# Replacements in an antibody Fv against a peptidase M23 domain-containing protein

The target was a peptidase M23 domain-containing protein from Actinomycetes.

Target sequence: MDPAALHRTWSWPLTPRPSVLAPYVAPRSTYGAGHRGIDVAAAQGQEVLSVDAGVVTHVGVVAGRGTVSVTHASGLRSTYEPVRGSADTGSTVVAGQVIGTVVGRTHCGSVCLHLGARRGEGYTDPRPLLGGGPVILLPLEAGS

Starting Fv, numbered sequentially along each chain: VH: EVQLVESGGGLIQPGGSLRLSCAASGLIFRLHWMSWVRQAPGKGLEWVSVISQSGITNYADSVKGRFTISRDNSKNTLYLQMNSLRAEDTAVYYCARYRQDDFSWGQGTLVTVSS VL: DIQMTQSPSSLSASVGDRVTITCQASQDISFRLNWYQQKPGKAPKLLIYDASTLQTGVPSRFSGSGSGTDFTFTISSLQPEDIATYYCQQFGAYSSTFGQGTRLEIK

Modelled complex:
Amino acid sequence: MDPAALHRTWSWPLTPRPSVLAPYVAPRSTYGAGHRGIDVAAAQGQEVLSVDAGVVTHVGVVAGRGTVSVTHASGLRSTYEPVRGSADTGSTVVAGQVIGTVVGRTHCGSVCLHLGARRGEGYTDPRPLLGGGPVILLPLEAGS
Amino acid sequence: EVQLVESGGGLIQPGGSLRLSCAASGLIFRLHWMSWVRQAPGKGLEWVSVISQSGITNYADSVKGRFTISRDNSKNTLYLQMNSLRAEDTAVYYCARYRQDDFSWGQGTLVTVSS
Amino acid sequence: DIQMTQSPSSLSASVGDRVTITCQASQDISFRLNWYQQKPGKAPKLLIYDASTLQTGVPSRFSGSGSGTDFTFTISSLQPEDIATYYCQQFGAYSSTFGQGTRLEIK
């Protein structure tokens, strides 16, 4: 799937919209150095929101950190860490629905949430998928 | 069209209690953070309280311990229980909602606390 | 918690003037600052969110800038209908604070 076709199909995983602390950095090889998602500023206990509608496909511990994954109709999977999940695996969620809270140590020097975007075994930059930017055209519920 | 309609304001004596309600329509209520903001006559805006999707709450220091925010997602309604009211709580109370970049206010309800 | 200091507290300007209002936060709030316009007897109206993003339907003469602790709101060419009180507001994860407001009058 062309990432441009999915541009701005994700909402932010935290409220209010977080600062991005570290951008995605594509690794040069499968096991090479890089950053396989983005890190956004967070607070301990902050509610974590699904970026898109989908099904929760993982809630558990990966490499010592609590992780939630949501698989979306687009074929993308969003991943969130460190998160204590509050939704059960197999649950259907909508965009912006709470799926857990930020809990645990982070790699950022401050509290942060790591957001990943995966398709199959590959990683892609989640930033183009997210809404927001210099010009926002989001009216309050489009006048019903 | 999003509508937020506050009610339950009125005249009360110091030490009394009131419960404010905010009926919301035109939105997916359960996905919004909700808050109360107040404005004393002739004064500026003061944030009062917030409640998250899952019910995490916080309060301004001036009302902590006296006010309780709550929500009923099945009725699309936000509440503010105000106890031990004081003269300085006199204000127009606004209901507000927030989801991502969506932010709007109700028209307010007046609470007057006087002898 | 976070104190928002807004300057000036009142301001008079002529139609067509460039108007500048500032807010200073007591600690770093990144870009999480909104600007509101309030006319007498009315609820506040959001003009700018996330420091610099113009709300849909708001005239382009309104703008905002800044990040961290120092923020600026500008009206590039003041119009008669801009008579109002203007407020800044910071958002944290579970708290918020408003500046004390700036009353804008037109001569």
């Amino acid at each position: 799937m062309d990432p441009a076709a999915l541009h701005r199909t994700w909402s932010w995983p935290l409220t209010p919209r977080p600062s991005v602390l570290a951008p995605y950095v594509a690794p040069r090889s499968t096991y090479g150095a890089g950053h396989r998602g983005i890190d956004v500023a967070a607070a301990q206990g902050q509610e974590v929101l699904s970026v898109d509608a989908g099904v929760v496909t993982h809630v558990g511990v990966v490499a010592g950190r609590g992780t939630v994954s949501v698989t979306h109709a687009s074929g993308l999977r969003s991943t969130y860490e460190p998160v204590r999940g509050s939704a059960d695996t197999g649950s259907t969620v909508v965009a912006g629905q709470v799926i857990g809270t930020v809990v645990g140590r982070t790699h950022c020097g401050s509290v942060c949430l790591h957001l990943g975007a995966r398709r199959g075994e590959g990683y892609t930059d989640p930033r183009p998928l997210l809404g927001g930017g210099p010009v926002i055209l989001l009216p309050l519920e489009a006048g019903s | 069209e999003v509508q937020l309609v506050e009610s339950g304001g009125g005249l009360i004596q110091p030490g009394g209690s009131l419960r404010l309600s905010c009926a919301a329509s035109g939105l997916i209520f359960r996905l919004h953070w909700m808050s109360w903001v107040r404005q004393a006559p002739g004064k500026g805006l003061e944030w009062v309280s917030v409640i998250s999707q899952s019910g995490i709450t916080n309060y301004a220091d001036s009302v902590k311990g006296r006010f309780t925010i709550s929500r009923d997602n099945s009725k699309n309604t936000l509440y503010l229980q105000m106890n031990s009211l004081r003269a300085e709580d006199t204000a127009v109370y606004y209901c507000a909602r927030y989801r991502q970049d969506d932010f709007s206010w109700g028209q307010g309800t007046l609470v007057t606390v006087s002898s | 918690d976070i104190q928002m200091t807004q300057s000036p507290s009142s301001l008079s300007a002529s139609v067509g003037d460039r108007v500048t209002i500032t807010c200073q936060a007591s600690q770093d709030i990144s870009f999480r600052l909104n600007w509101y316009q309030q006319k007498p007897g009315k609820a506040p109206k959001l003009l700018i969110y996330d420091a610099s993003t113009l709300q849909t339907g708001v005239p382009s003469r309104f703008s905002g800038s800044g990040s961290g602790t120092d923020f600026t709101f500008t009206i590039s060419s003041l119009q008669p209908e801009d008579i109002a009180t203007y407020y800044c507001q910071q958002f944290g994860a579970y708290s918020s604070t408003f500046g004390q407001g700036t009353r804008l009058e037109i001569k």

All structures and outcomes described here were predicted by a structural model, and none was verified by measurement.

## Step 1: VH G26D/D102G

VH G26D/D102G was predicted to bind far more weakly than the parent sequence, here the starting Fv, and was dropped. Neither G26 in CDR-H1 nor D102 in CDR-H3 had held a steady target contact, and the variant could not be placed reliably. The contacts did not explain the loss.

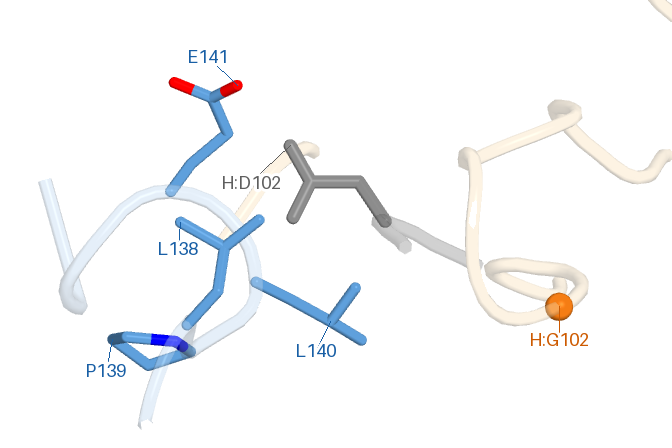
VH D102G near target L138, P139 and L140, with the old side chain gray, the new one orange and target residues blue. Only one of the repeated predictions is pictured each time, with dashes for its possible hydrogen bonds; the text counts only contacts that most of the models share.

## Step 2: VH Q100Y/VL F31A

Modelled binding under VH Q100Y/VL F31A was severely impaired, and the pair was discarded. In CDR-H3, Q100 had rested against target S11 and W12 and hydrogen-bonded to the W12 backbone, while F31 in CDR-L1 had covered target R17, P18 and S19. No dependable pose emerged. Losing either the amide or the broad phenyl surface could have been responsible.

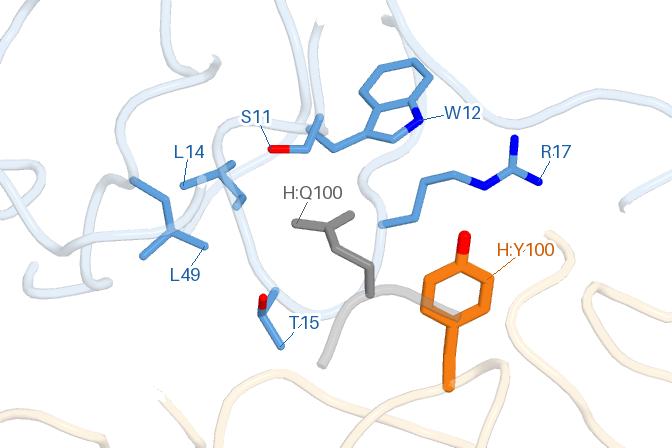
VH Q100Y beside target S11, W12 and T15.

## Step 3: VH R99I/VL R32D

When the binder carried VH R99I/VL R32D, its predicted affinity fell sharply, so the parent sequence stayed. R99 in CDR-H3 had hydrogen-bonded to the backbone of target A95, and R32 in CDR-L1 had leaned on target P16. The variant's placement was uncertain, leaving the effects of a nonpolar substitution and a charge reversal unresolved.

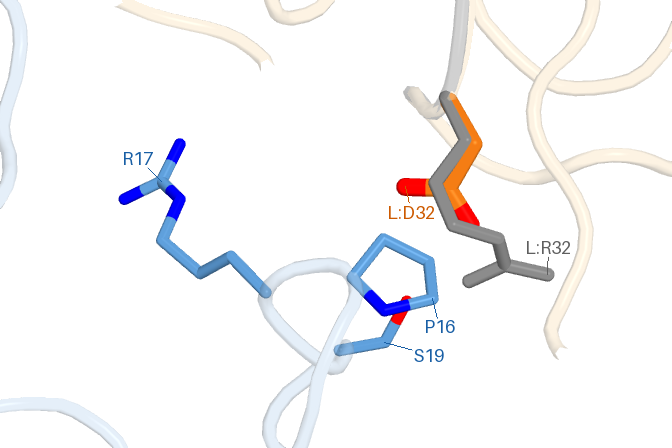
VL R32D beside target P16, R17 and S19.

## Step 4: VL Q55N/Y94D

The binder with VL Q55N/Y94D greatly underperformed the parent sequence in the model and was set aside. Q55 in CDR-L2 had no lasting contact, but Y94 in CDR-L3 had lain against target Q46 and hydrogen-bonded to the target E47 backbone. The variant lacked a reliable pose. Trading a ring for a carboxylate near acidic target E47 was a plausible cause, though not isolated.

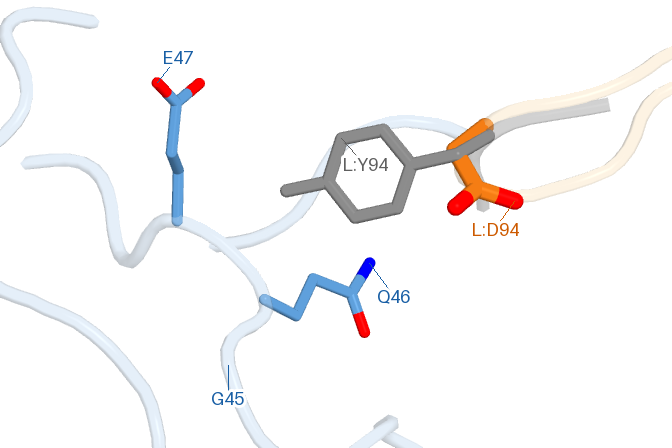
VL Y94D beside target G45, Q46 and E47.

## Step 5: VH Q53R

Against the parent sequence, VH Q53R gave far weaker computed binding and was rejected. In CDR-H2, Q53 had hydrogen-bonded to the backbone of target G96 and pressed against target V98. With arginine, no trustworthy complex was obtained, suggesting that this site suited a neutral amide better than a longer, charged side chain.

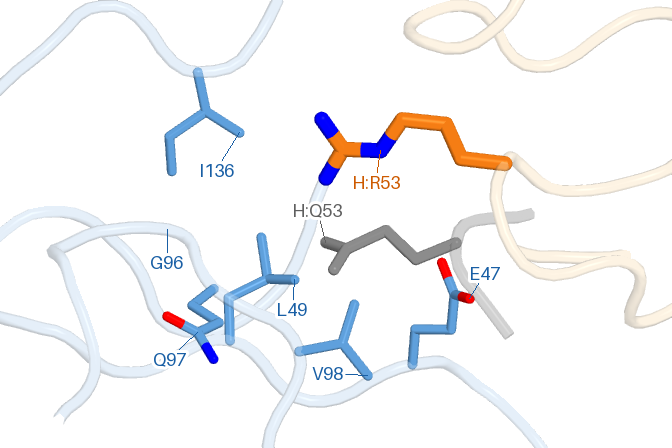
VH Q53R beside target G96, Q97 and V98.

## Step 6: VH S54D/F103W

Predicted binding under VH S54D/F103W was heavily impaired, and neither replacement was kept. S54 in CDR-H2 had hydrogen-bonded to target E47 through both backbone and hydroxyl, whereas F103 in CDR-H3 had only grazed target L140. The new pose was uncertain. Aspartate probably repelled target E47, although the bulkier tryptophan may have contributed.

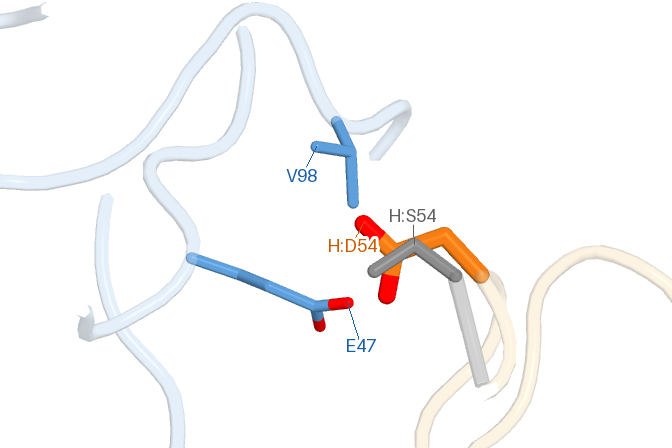
VH S54D beside target E47 and V98.

## Step 7: VL R32Q

Once the binder carried VL R32Q, its predicted affinity rose, and this variant became the parent sequence. The CDR-L1 arginine had rested on target P16. Glutamine instead hydrogen-bonded to the target R17 backbone, and the binder shifted position. A shorter, neutral amide seemed well suited to this backbone, and may also have eased repulsion from the positively charged target R17.

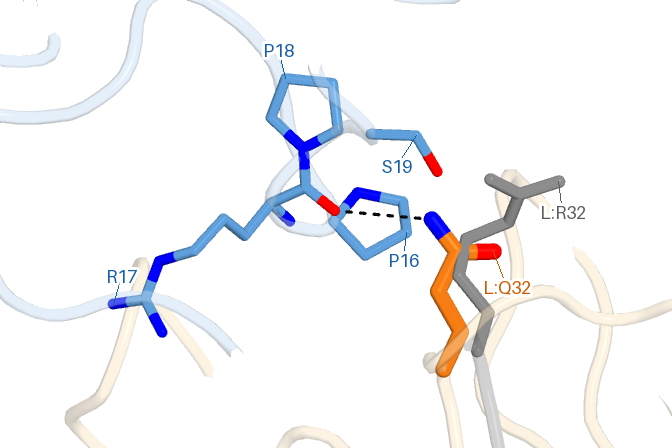
VL R32Q beside target P16, R17, P18 and S19.

## Step 8: VL A93P

The binder with VL A93P fell far short of the parent sequence in predicted binding and was not retained. A93 in CDR-L3 had only brushed target T15, P16 and Q46, and the variant could not be positioned with confidence. Proline restricts the backbone and adds bulk, which the surrounding residues may not have accommodated.

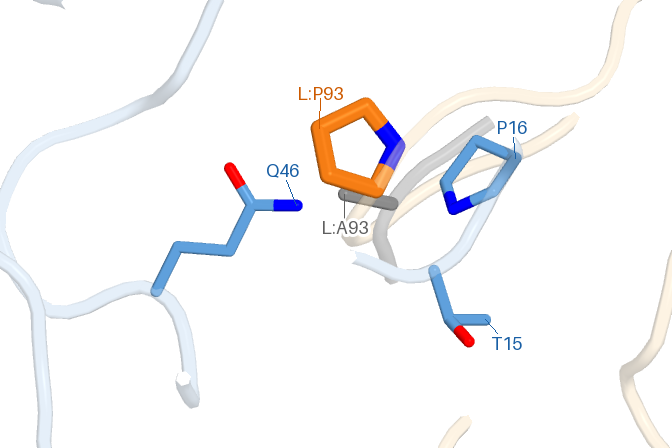
VL A93P beside target T15, P16 and Q46.

## Step 9: VL F31H/Q32V

Compared with the parent sequence, VL F31H/Q32V was modelled as a far weaker binder and was dropped. In CDR-L1, F31 had contacted target R17, P18, S19 and P134, and Q32 had bonded to the target R17 backbone. No reliable pose resulted. Valine's side chain cannot hydrogen-bond, and histidine is more polar than phenylalanine, so either could have hurt.

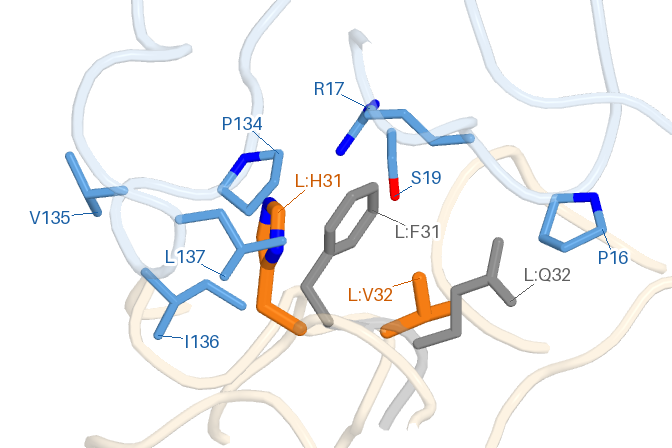
VL F31H/Q32V beside target P16, R17, S19 and P134.

## Step 10: VH W33T/VL A93P

Computed binding under VH W33T/VL A93P was improved, and both replacements were carried forward. W33 in CDR-H1 had lain against target T15 and hydrogen-bonded to target E47, whereas threonine made no persistent contact. VL P93 now nestled against target P16 and Q46, and VH Q53 gained a hydrogen bond to the target V98 backbone.

The same proline alone had fared very poorly in the same parent sequence, so its effect depended on VH W33T. Removing the large indole may have made room for it. The threonine was never tried alone.

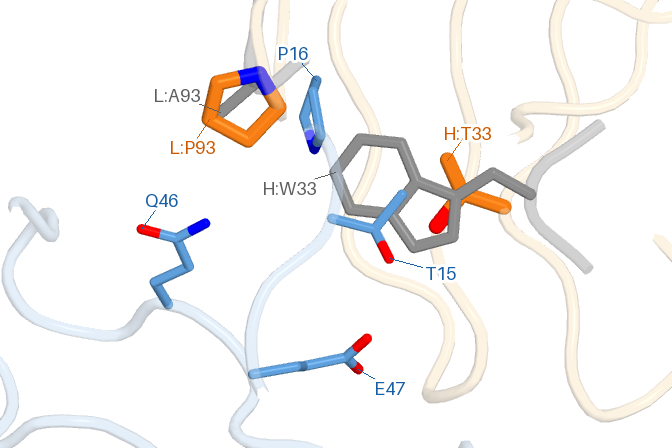
VH W33T/VL A93P beside target T15, P16, Q46 and E47.

## Step 11: VH R99G/F103A

With VH R99G/F103A in the binder, expected affinity rose, and the pair joined the parent sequence. In CDR-H3, R99 had by now only skimmed target T15, while F103 and both new residues lacked steady contacts.

The binder moved, and VH Q100 gained packing against target P16 and a hydrogen bond to the target R17 backbone. Meanwhile, VH Y98 left target T15 and P16, and VH D101 lost its salt bridge to target R17. The smaller residues perhaps let the loop settle differently, but neither could be credited separately.

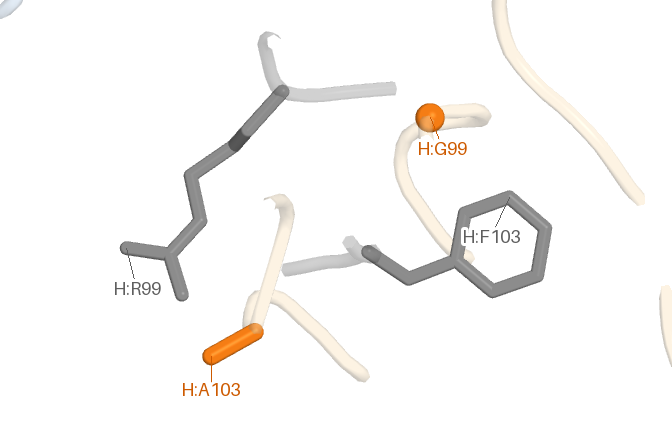
VH R99G/F103A, with no target residue near enough to be drawn.

## Step 12: VH I56M/VL S30E

The binder with VH I56M/VL S30E was predicted to underperform the parent sequence and was discarded. In CDR-H2, methionine lay against target E47 as isoleucine had. In CDR-L1, glutamate turned a faint contact with target S19 into a hydrogen bond, and VL Q32 gained packing against target P16. These apparent gains did not explain the decline.

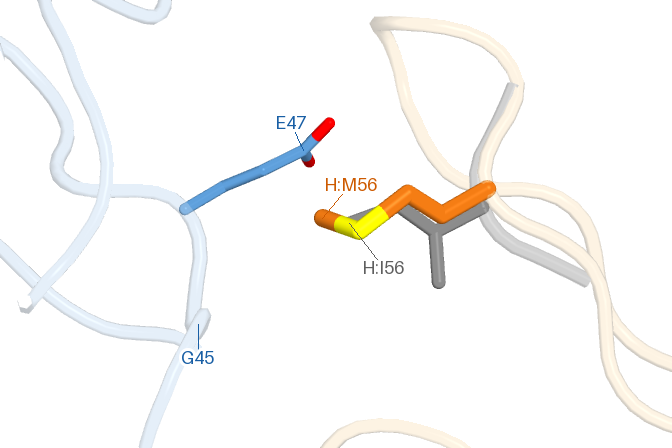
VH I56M beside target G45 and E47.

## Step 13: VH I56K/VL G92Y

Relative to the parent sequence, VH I56K/VL G92Y gave weaker modelled binding and was not kept. VH K56 lost isoleucine's packing against target E47 and scarcely reached target G45. In CDR-L3, Y92 exchanged glycine's marginal contact with target P16 for one with target A43, while VL P93 gained contact with target P16. Together with step 12, this hinted that a compact, branched side chain suited VH position 56, though neither step isolated it.

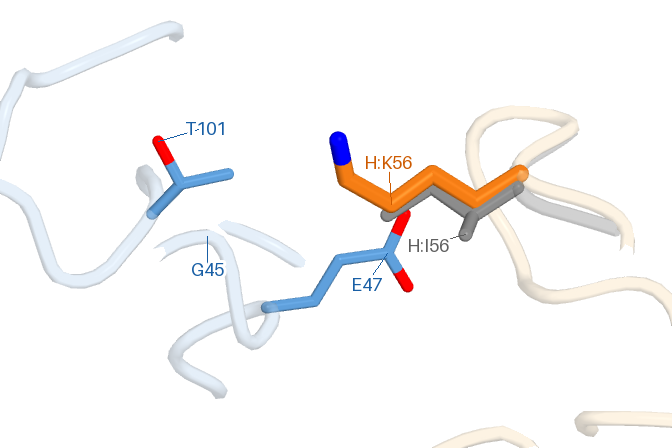
VH I56K beside target G45, E47 and T101.

## Step 14: VH L27V/Q53V

Predicted binding under VH L27V/Q53V was greatly impaired, so the parent sequence stood. In CDR-H1, V27 lost leucine's light contact with target I136, L137 and L138. VH V53 still met target V98 but lacked glutamine's hydrogen bonds to the target G96 and V98 backbone, and the pose changed. Those bonds seemed the likelier loss, consistent with step 5.

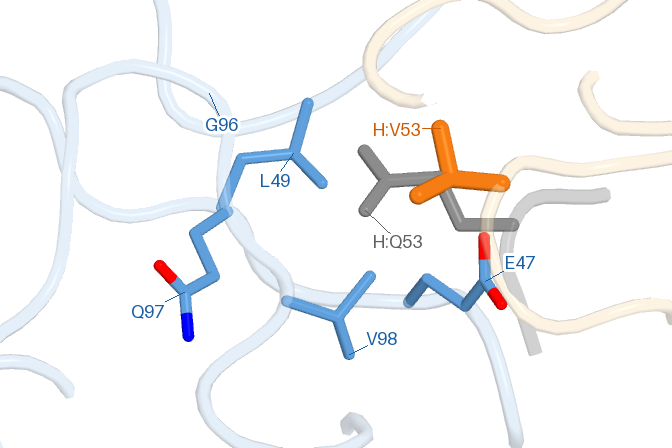
VH Q53V beside target G96, Q97 and V98.

## Step 15: VL Q32Y

When the binder carried VL Q32Y, its computed affinity fell steeply, and glutamine was retained. Tyrosine gave up the hydrogen bond to the target R17 backbone, instead lying against target P18 and bonding to the target S19 backbone as the binder shifted. The ring may have been too large to preserve the earlier fit.

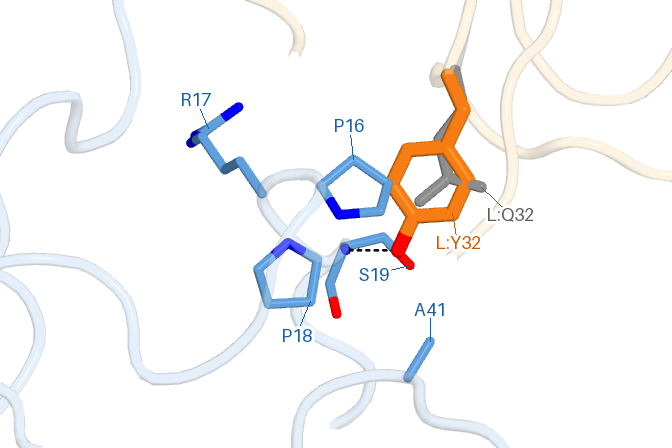
VL Q32Y beside target R17, P18 and S19.

## Step 16: VH S54A/VL P93S

The binder with VH S54A/VL P93S trailed far behind the parent sequence in predicted binding and was rejected. VH S54 had hydrogen-bonded to target E47, and VL P93 had rested on target Q46. No dependable pose was found. Loss of the serine hydroxyl, the rigid proline ring or both could have accounted for this.

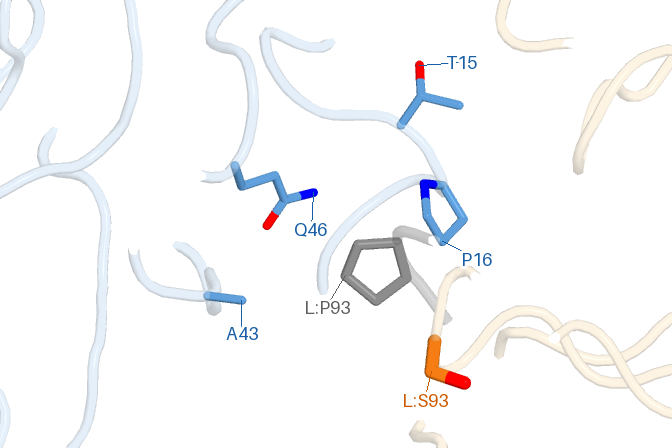
VL P93S beside target P16, A43 and Q46.

## Step 17: VH G26L/I28V

VH G26L/I28V was roughly equivalent to the parent sequence in modelled binding and was not adopted. In CDR-H1, leucine at position 26 only brushed the target around L137 and L138, as glycine had. VH V28 lost packing against target I136 but kept the backbone-to-backbone hydrogen bond to it, along with contact to target L138. That bond needs no particular side chain, which may explain the tolerance.

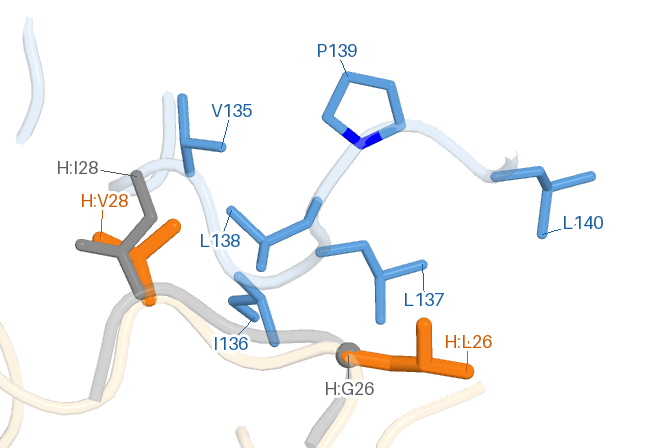
VH G26L/I28V beside target I136, L137, L138 and P139.

## The design with VH W33T/R99G/F103A and VL R32Q/A93P

The best design combined steps 7, 10 and 11. It had a confidently modelled interface and was predicted to bind far better than the starting Fv.

Final sequence: VH: EVQLVESGGGLIQPGGSLRLSCAASGLIFRLHTMSWVRQAPGKGLEWVSVISQSGITNYADSVKGRFTISRDNSKNTLYLQMNSLRAEDTAVYYCARYGQDDASWGQGTLVTVSS VL: DIQMTQSPSSLSASVGDRVTITCQASQDISFQLNWYQQKPGKAPKLLIYDASTLQTGVPSRFSGSGSGTDFTFTISSLQPEDIATYYCQQFGPYSSTFGQGTRLEIK

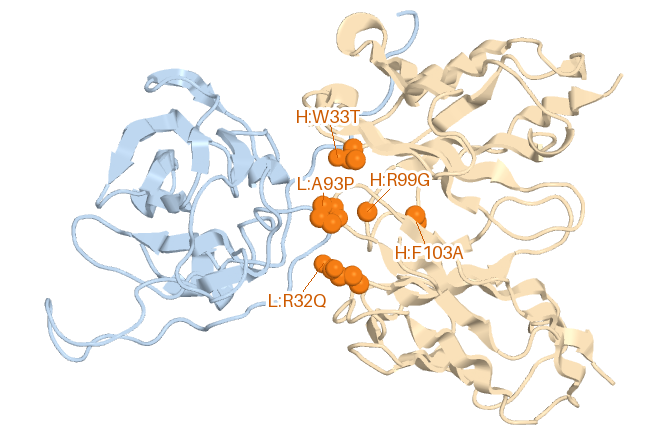
The whole final complex, with the target pale blue, the binder pale orange and side chains that differ from the start as orange spheres.

## What the predictions favored

Along target P16 to S19, the predictions favored neutral amides at VL Q32 and VH Q100, both bonding to the target R17 backbone. VL D50 paired with that arginine's charge, and VL F31 and F91 supplied aromatic packing.

Around target Q46 and E47, they favored small hydroxyls at VH S52 and S54, with packing from branched VH I56 and the rings of VL P93 and Y94. The proline was favored only once VH W33 had become threonine. The amide of VH Q53 held the target G96 and V98 backbone, nonpolar VH L31 covered target V94 and Q97, and VH I28 and H32 met target I136.

The clearest replacements to avoid were VH Q53R and VL Q32Y, each tested alone. Paired replacements argued more tentatively against acidic residues near target E47 and against losing the VL F31 phenyl ring or the VH S54 hydroxyl. Overall, the predictions favored well-placed amides facing the target backbone and less bulk in parts of the VH loops, even at the cost of some existing contacts.